Mutating a minibinder against beta-galactosidase subunit beta

The target is beta-galactosidase subunit beta from Bacteria candidate phyla, or possibly one domain of it.

Target sequence: MIFDYIKNMDKYKNLNPRFEKAFAFIQTADLENLPVGKHMIEGDDIYASVTKYKTKTEGYLEAHVKYIDIQLITKGIEQIGFFGLEDQEIRDHYDDEKDIAFYFGDCEHLILQPGLFAIFFPKDLHKPGISVYSPVEVKKIVVKVRV

Starting minibinder: MTKEEALKFGLEIAEEFGLNKEEFLNFLEPFEDADLLYEYLKEFKSYLEQKRKEGFKVVPEKDKVAKTPEGNAYKVSFEKNGKVKGKLEFILQ

Structure prediction before any mutation:
Amino acid sequence: MIFDYIKNMDKYKNLNPRFEKAFAFIQTADLENLPVGKHMIEGDDIYASVTKYKTKTEGYLEAHVKYIDIQLITKGIEQIGFFGLEDQEIRDHYDDEKDIAFYFGDCEHLILQPGLFAIFFPKDLHKPGISVYSPVEVKKIVVKVRV
Amino acid sequence: MTKEEALKFGLEIAEEFGLNKEEFLNFLEPFEDADLLYEYLKEFKSYLEQKRKEGFKVVPEKDKVAKTPEGNAYKVSFEKNGKVKGKLEFILQ
Repeated sequence: MIFDYIKNMDKYKNLNPRFEKAFAFIQTADLENLPVGKHMIEGDDIYASVTKYKTKTEGYLEAHVKYIDIQLITKGIEQIGFFGLEDQEIRDHYDDEKDIAFYFGDCEHLILQPGLFAIFFPKDLHKPGISVYSPVEVKKIVVKVRV
Repeated sequence: MTKEEALKFGLEIAEEFGLNKEEFLNFLEPFEDADLLYEYLKEFKSYLEQKRKEGFKVVPEKDKVAKTPEGNAYKVSFEKNGKVKGKLEFILQ
């Protein structure tokens, strides 16, 4: 997994052939004013999901098979739990339509704030949207990039 | 703000961008939080204005209202030179 400042993201550009276009969107779009919903950037190969929610105290580790997650927020603060996927107990089996599975297990945590981003590859379990101190509103952008 | 004020703002957006007013109103009406609806509509309007400045035509899709796992969606395309260049599924959650 990757966790860095958005200003440094170009150093990861060559890790996937679609990252150049995905990063260009993040660097040039008016992210604070993106409407909630799904934004098609390059067919089904690159899209952005924009959501607003309150952080919560509990969650589960998730993984995706078809897409890489590029996660950032424009408002608020959250913890994201993370760990390498290996042999964790499955909580919810892979759902092909939603591209998601859920797992039990221990994790480390990062704190996501405006100006930071994280990349979760298919082997990177992540538990997003967790409160740091108390529930707060978050505006989240997840750019999904096909493997 | 009141629900009626938020809906009136939504209808102004529909008029400005050539959306069907009745269909857009029906899309907005089930969403109960007026202040949050107004916030979503401001972002939507600003985005459509930006797309128009970039030379895109804002076009409601044929199947413009859809249920999704995330909520009801209102779909628009952004066209330039007769070709679709982008799409937005505007989703109220």

All structures and outcomes here are computed predictions, and none has been tested in the lab.

The first step is p.Phe90Gln, and predicted affinity decreases sharply. In the starting design, Phe90 sits on the binder's fourth strand and rests against Pro35 and Val36 in a target loop. With glutamine there, the complex can no longer be modelled reliably, so there are no new contacts to compare. Proline and valine offer mostly hydrocarbon surface, and a flexible polar amide is probably a poor replacement for the ring that covers them.

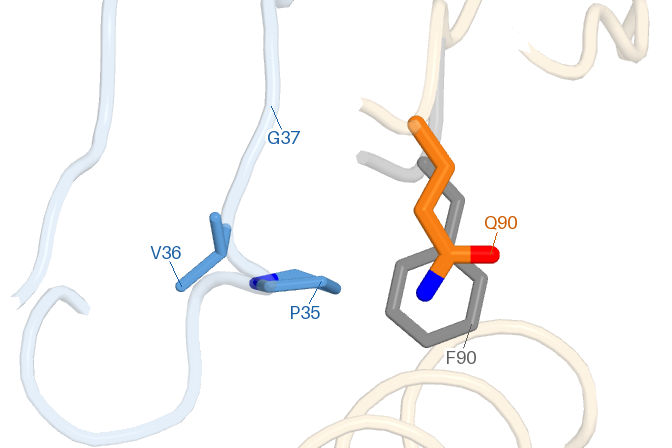
Close-up of p.Phe90Gln by target Pro35, Val36 and Gly37, with the old side chain in gray, the new one in orange and target residues in blue. Here and below, any dashes link polar atoms that lie close in one sampled model; the text follows the consensus of the predictions, so the two can differ.

Next comes p.Gln93Leu, which ranks far lower than the parent, meaning the best design so far. Gln93 is the binder's last residue and only grazes target Thr51, whereas leucine lies against both Thr51 and Val36. Extra hydrophobic contact would normally sound helpful, so the contacts do not explain this loss. The glutamine stays.

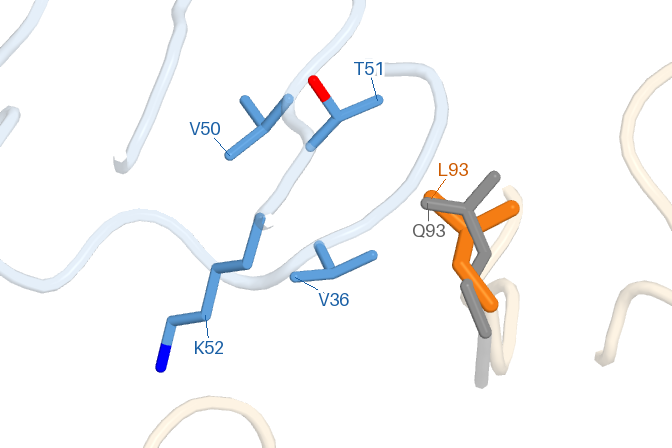
Position 93 with p.Gln93Leu, near target Val36, Val50, Thr51 and Lys52.

With p.Lys87Arg, predicted binding is essentially unchanged. Lys87, on the fourth strand, makes a backbone-to-backbone hydrogen bond with target Met40 and also leans against that residue. Arginine does the same, as you might expect from another long, positively charged side chain. The parent keeps its lysine.

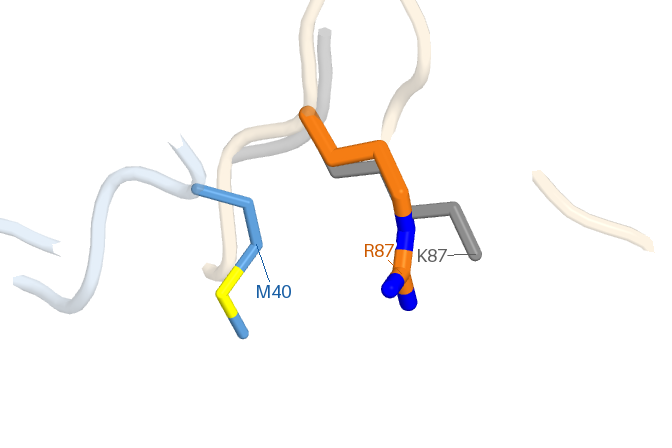
The p.Lys87Arg mutation beside target Met40.

The step p.Lys85Glu is predicted to strengthen binding. Position 85 is also on the fourth strand, but neither lysine nor glutamate holds a lasting contact with the target. Reversing the charge could affect longer-range electrostatics or the binder's own fold, though the contacts offer no evidence for either. This variant becomes the parent.

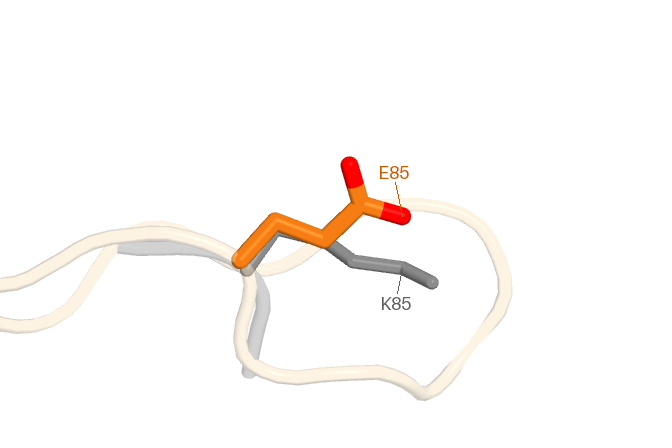
The site of p.Lys85Glu, with no target residue close enough to draw.

On that background, p.Tyr40Asn increases predicted affinity. Tyr40, in the binder's third helix, lies against target Val36 and Lys52. Asparagine still touches Val36 and now hydrogen bonds to Lys52. A plausible reading is that this spot, where a hydrophobic residue meets a charged one, suits a compact amide that can accept a hydrogen bond from lysine better than it suits a bulky ring. Asn40 is carried forward along with Glu85.

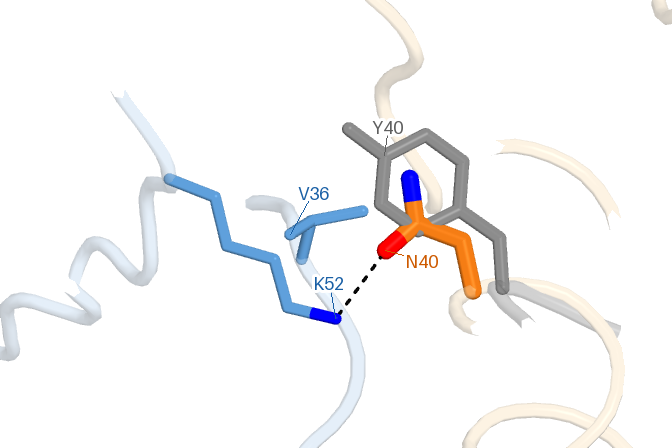
The p.Tyr40Asn mutation with target Val36 and Lys52.

Then p.Ala66Ser leaves the ranking about where it was. Ala66 is on the binder's second strand and has no persistent contact with the target, and adding a hydroxyl does not create one. The mutation is not kept.

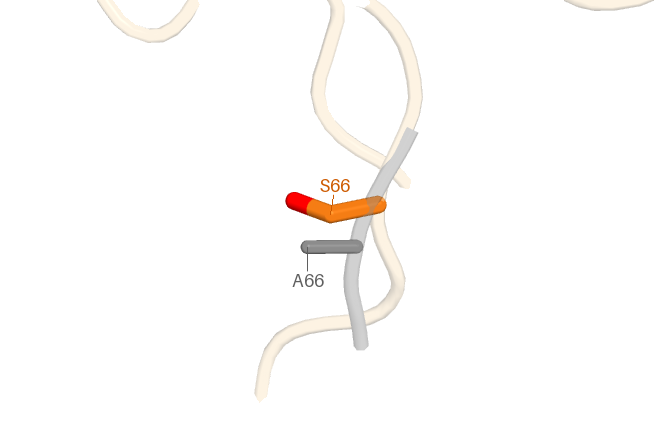
The site of p.Ala66Ser, where no target residue is near enough to appear.

For p.Glu43Asp, predicted binding is weaker. Glu43, in the third helix, forms salt bridges with target Lys52 and Lys139. Aspartate keeps both and adds a contact with Pro35, but the neighbouring salt bridge from binder Glu39 to target Lys52 disappears. The charge is the same, so reach is the likely issue: a side chain one carbon shorter may satisfy the lysines only in an arrangement that leaves Glu39 out. Glu43 is retained.

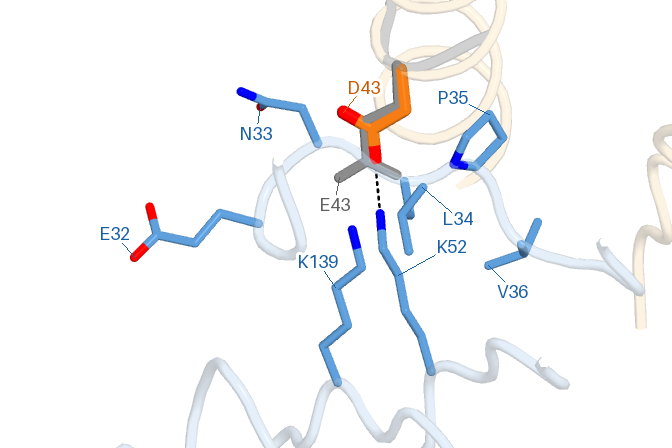
The p.Glu43Asp mutation among target residues including Asn33, Pro35, Lys52 and Lys139.

The mutation p.Lys87Leu makes no real difference to predicted affinity. Leucine preserves the backbone hydrogen bond and the side-by-side contact with target Met40. Since lysine, arginine and leucine all fare alike, the positive charge seems dispensable, and the backbone plus some aliphatic surface is probably what counts. The parent is unchanged.

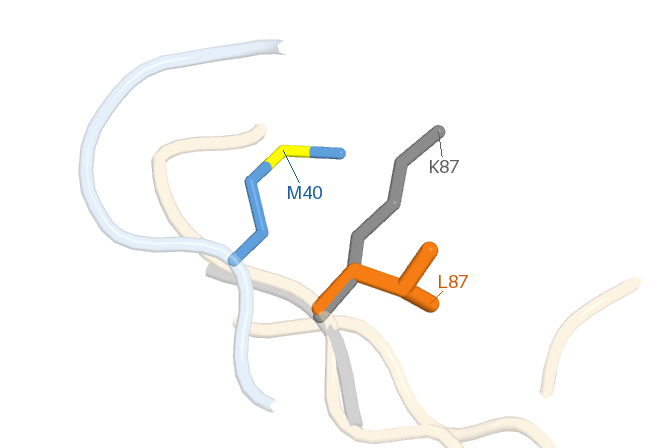
The p.Lys87Leu mutation next to target Met40.

The pair p.Leu88Ile/p.Leu92Arg is predicted to impair binding severely. On the fourth strand, Ile88 touches target Pro35 and His39 just as Leu88 does in the parent. Position 92, in the binder's tail, has no stable target contact as either residue. The differences appear nearby: binder Phe90 loses both Pro35 and Val36, while binder Gln93 moves against Val36. Displacing Phe90 is a likely cause, in keeping with the first step, but either mutation could be behind it. Neither is kept.

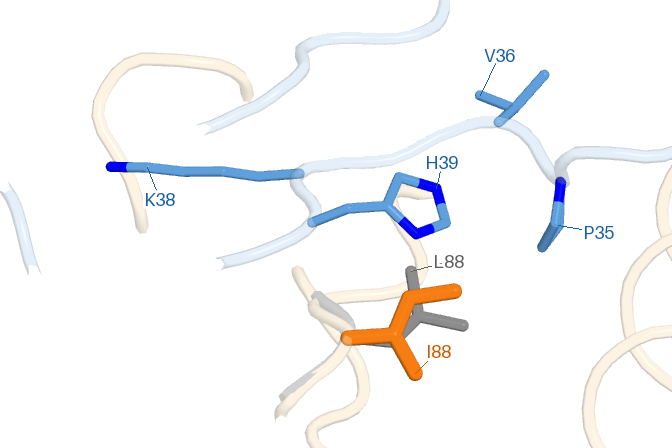
The p.Leu88Ile mutation with target Pro35, Val36, Lys38 and His39.

The combination p.Leu19Phe/p.Phe56Leu ranks higher than the parent. Both positions are in binder loops, and neither engages the target consistently before or after, so the interface contacts cannot account for the gain. Exchanging these hydrophobic side chains may alter how the binder holds its own shape, but that is a guess, and their separate effects are unknown. Both join Asn40 and Glu85 in the new parent.

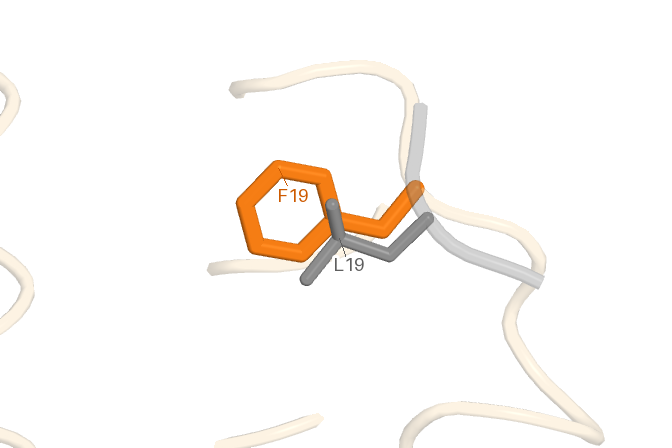
The site of p.Leu19Phe, with no target residue in drawing range.

With p.Lys87Glu/p.Leu88Phe, predicted affinity decreases. Glu87 maintains the backbone bond and contact with target Met40. Phe88 spreads beyond leucine's partners, Pro35 and His39, to reach target Val36, Gly37 and Lys38 as well. Meanwhile binder Phe90 loses Pro35 and binder Glu43 picks it up. The larger ring may be crowding its neighbour off the proline, although the charge reversal at 87 could also contribute. A broader footprint brings no predicted benefit here, and the pair is dropped.

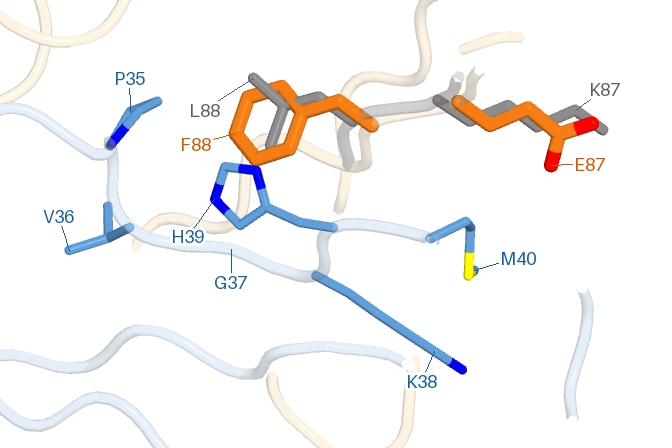
The p.Lys87Glu/p.Leu88Phe pair along the target stretch from Pro35 to Met40.

The step p.Glu43Ser/p.Tyr47Met is predicted to weaken binding greatly. Both residues are in the third helix. In the parent, Glu43 touches target Asn33 and pairs with Lys52 and Lys139, while Tyr47 covers target Leu34, Pro35 and His39. Serine and methionine each touch only Pro35. Serine has neither the charge nor the length for salt bridges, and methionine lacks the broad face of a ring. Either loss could be costly, and this step cannot separate them. The parent stands.

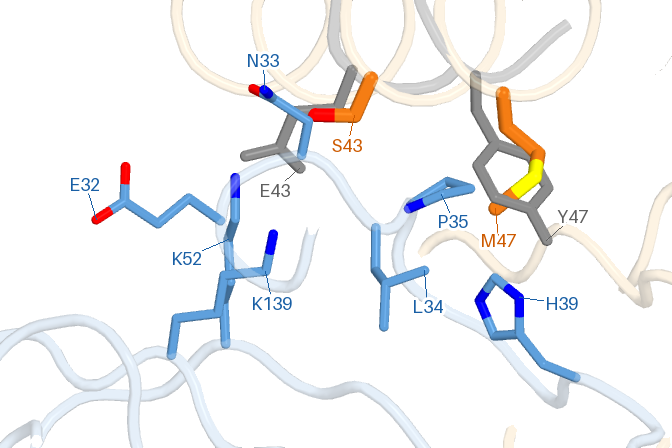
The p.Glu43Ser/p.Tyr47Met pair facing target Asn33, Leu34, Pro35, His39, Lys52 and Lys139.

After p.Gly86Ala, predicted binding stays about level. Gly86, on the fourth strand, just brushes target Met40, and alanine has no regular contact at all. That marginal touch seems to matter little, and the glycine is left in place.

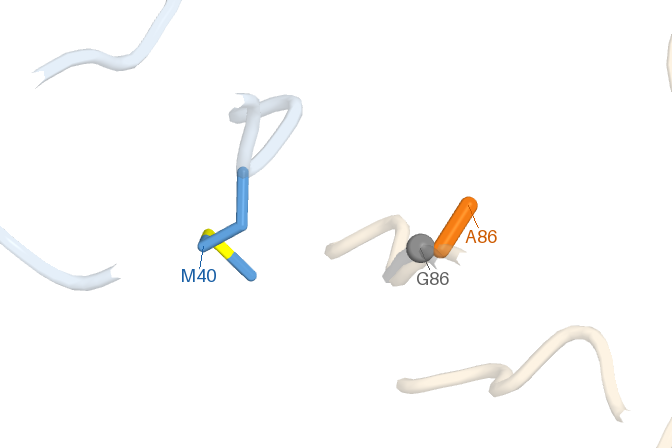
The p.Gly86Ala mutation near target Met40.

The double mutant p.Phe44Ile/p.Tyr47Phe ranks far below the parent. Phe44, in the third helix, rests on target Pro35, which isoleucine hardly reaches. Phe47 keeps the tyrosine's contacts with target Leu34, Pro35 and His39. Elsewhere in the binder, Glu43 gains Pro35, Leu88 loses it, and Ile91 loses its backbone hydrogen bond to target Val36. This suggests that the target loop sits differently against both helix and strand. The contacts cast more suspicion on position 44, but a role for the missing tyrosine hydroxyl cannot be excluded. Neither mutation is adopted.

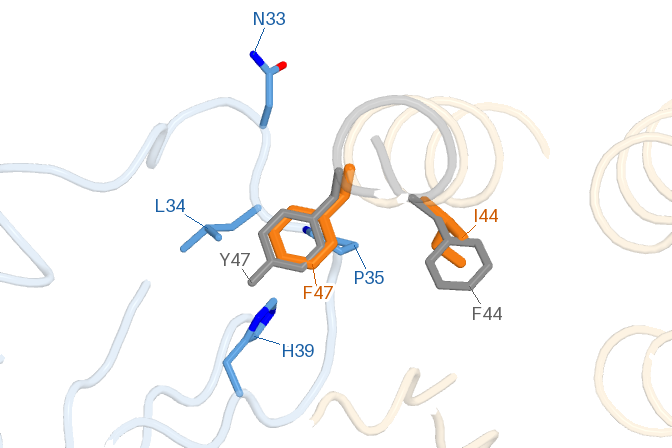
The p.Phe44Ile/p.Tyr47Phe pair with target Asn33, Leu34, Pro35 and His39.

For p.Phe44Tyr/p.Tyr47Asn, predicted binding is much weaker. The parent's two rings both meet target Pro35, with Tyr47 extending over Leu34 and His39, but the variant yields no trustworthy docked arrangement. Asparagine removes most of the surface at 47, and tyrosine adds a hydroxyl at 44 that may have no room or partner. Either could unsettle this largely hydrophobic patch, and the pair is discarded.

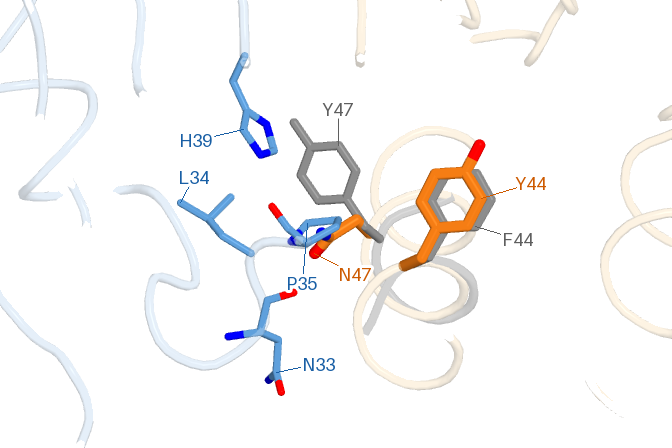
The p.Phe44Tyr/p.Tyr47Asn variant laid onto the parent's pose, with target Asn33, Leu34, Pro35 and His39.

Now p.Lys87Arg returns on the current parent, and again it ranks about the same. Arginine reproduces lysine's backbone hydrogen bond and contact with target Met40, so the mutations adopted in between have not created a preference. Lys87 remains.

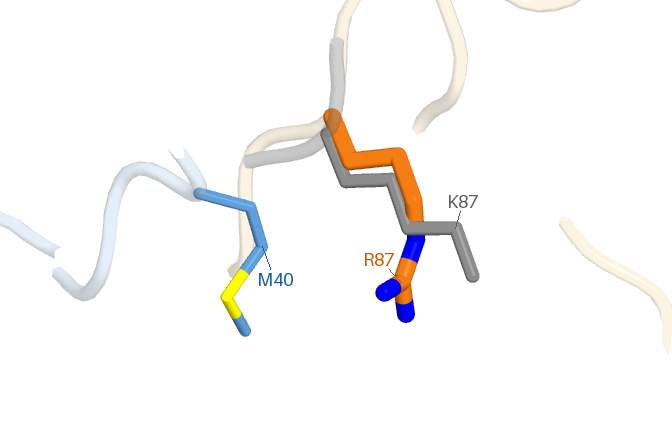
The p.Lys87Arg mutation on the current parent, beside target Met40.

The pair p.Lys87Tyr/p.Ile91Val is predicted to impair binding. Tyr87 keeps the usual interactions with target Met40. Val91, further along the same strand, keeps isoleucine's backbone hydrogen bond to target Val36 and its contact with Gly37. Binder Leu88 also comes to touch Gly37. With no contact lost, the reason for the decline is unclear, and it cannot be assigned to the ring at 87 or the smaller side chain at 91. The parent is retained.

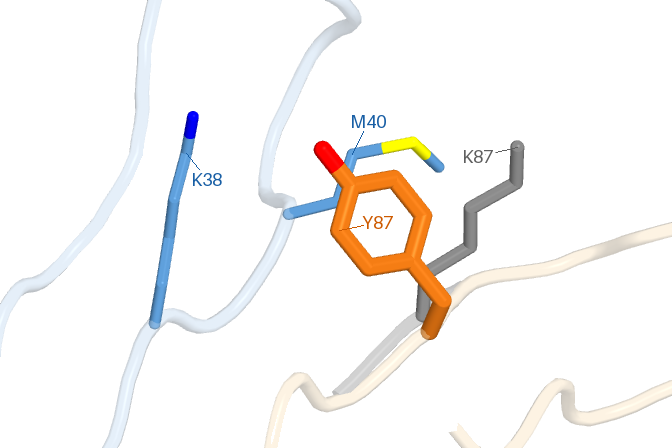
The p.Lys87Tyr mutation with target Lys38 and Met40.

With p.Phe44Trp, predicted affinity decreases steeply. Tryptophan still lies against target Pro35 and adds a hydrogen bond to the backbone of Val36, while binder Pro69 gains a contact with target Glu97. However, binder Asn40 loses both its contact with Val36 and its hydrogen bond to Lys52, and binder Glu43 loses its salt bridge to Lys139. The larger ring probably shifts the helix on the target, trading established interactions for less useful ones. Phe44 stays.

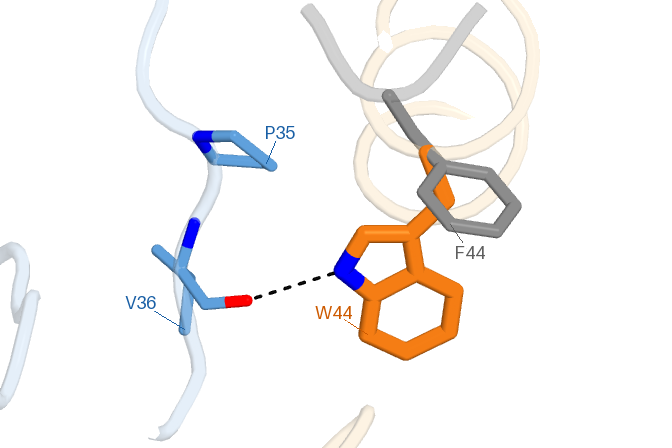
The p.Phe44Trp mutation against target Pro35 and Val36.

The best design overall is p.Leu19Phe/p.Tyr40Asn/p.Phe56Leu/p.Lys85Glu. It ranks far higher than the starting design, and its interface is predicted with confidence.

Final minibinder: MTKEEALKFGLEIAEEFGFNKEEFLNFLEPFEDADLLYENLKEFKSYLEQKRKEGLKVVPEKDKVAKTPEGNAYKVSFEKNGKVEGKLEFILQ

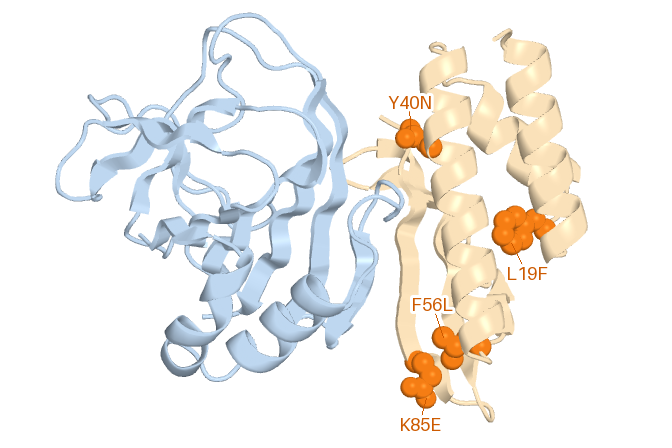
The whole final complex, with the target in pale blue, the binder in pale orange and the side chains that differ from the start as orange spheres.

For this target, the predictions favor a binder that holds the stretch from Asn33 to Met40 between a strand and a helix. On the strand, binder Lys87, Glu89 and Ile91 pair their backbones with target Met40, Lys38 and Val36, respectively. Position 87 accepts lysine, arginine or leucine about equally.

Around target Pro35, the predictions favor closely fitted hydrophobic and aromatic side chains: binder Phe44, Tyr47, Leu88 and Phe90. The evidence is most direct for phenylalanine at 44 and 90, since 47 and 88 are only changed in pairs. Facing target Lys52 and Lys139, the favored side chains are polar or acidic, with binder Glu39 and Asn40 meeting Lys52 and a full-length glutamate at 43 bridging both lysines. Away from the interface, Glu85 and the Phe19/Leu56 pair are favored for reasons the contacts do not reveal.

The predictions argue against glutamine at 90, tryptophan at 44, a shorter acid at 43 and leucine at 93. More generally, be wary of a new contact that comes at the expense of the rings around target Pro35 or the bonds to the target's lysines.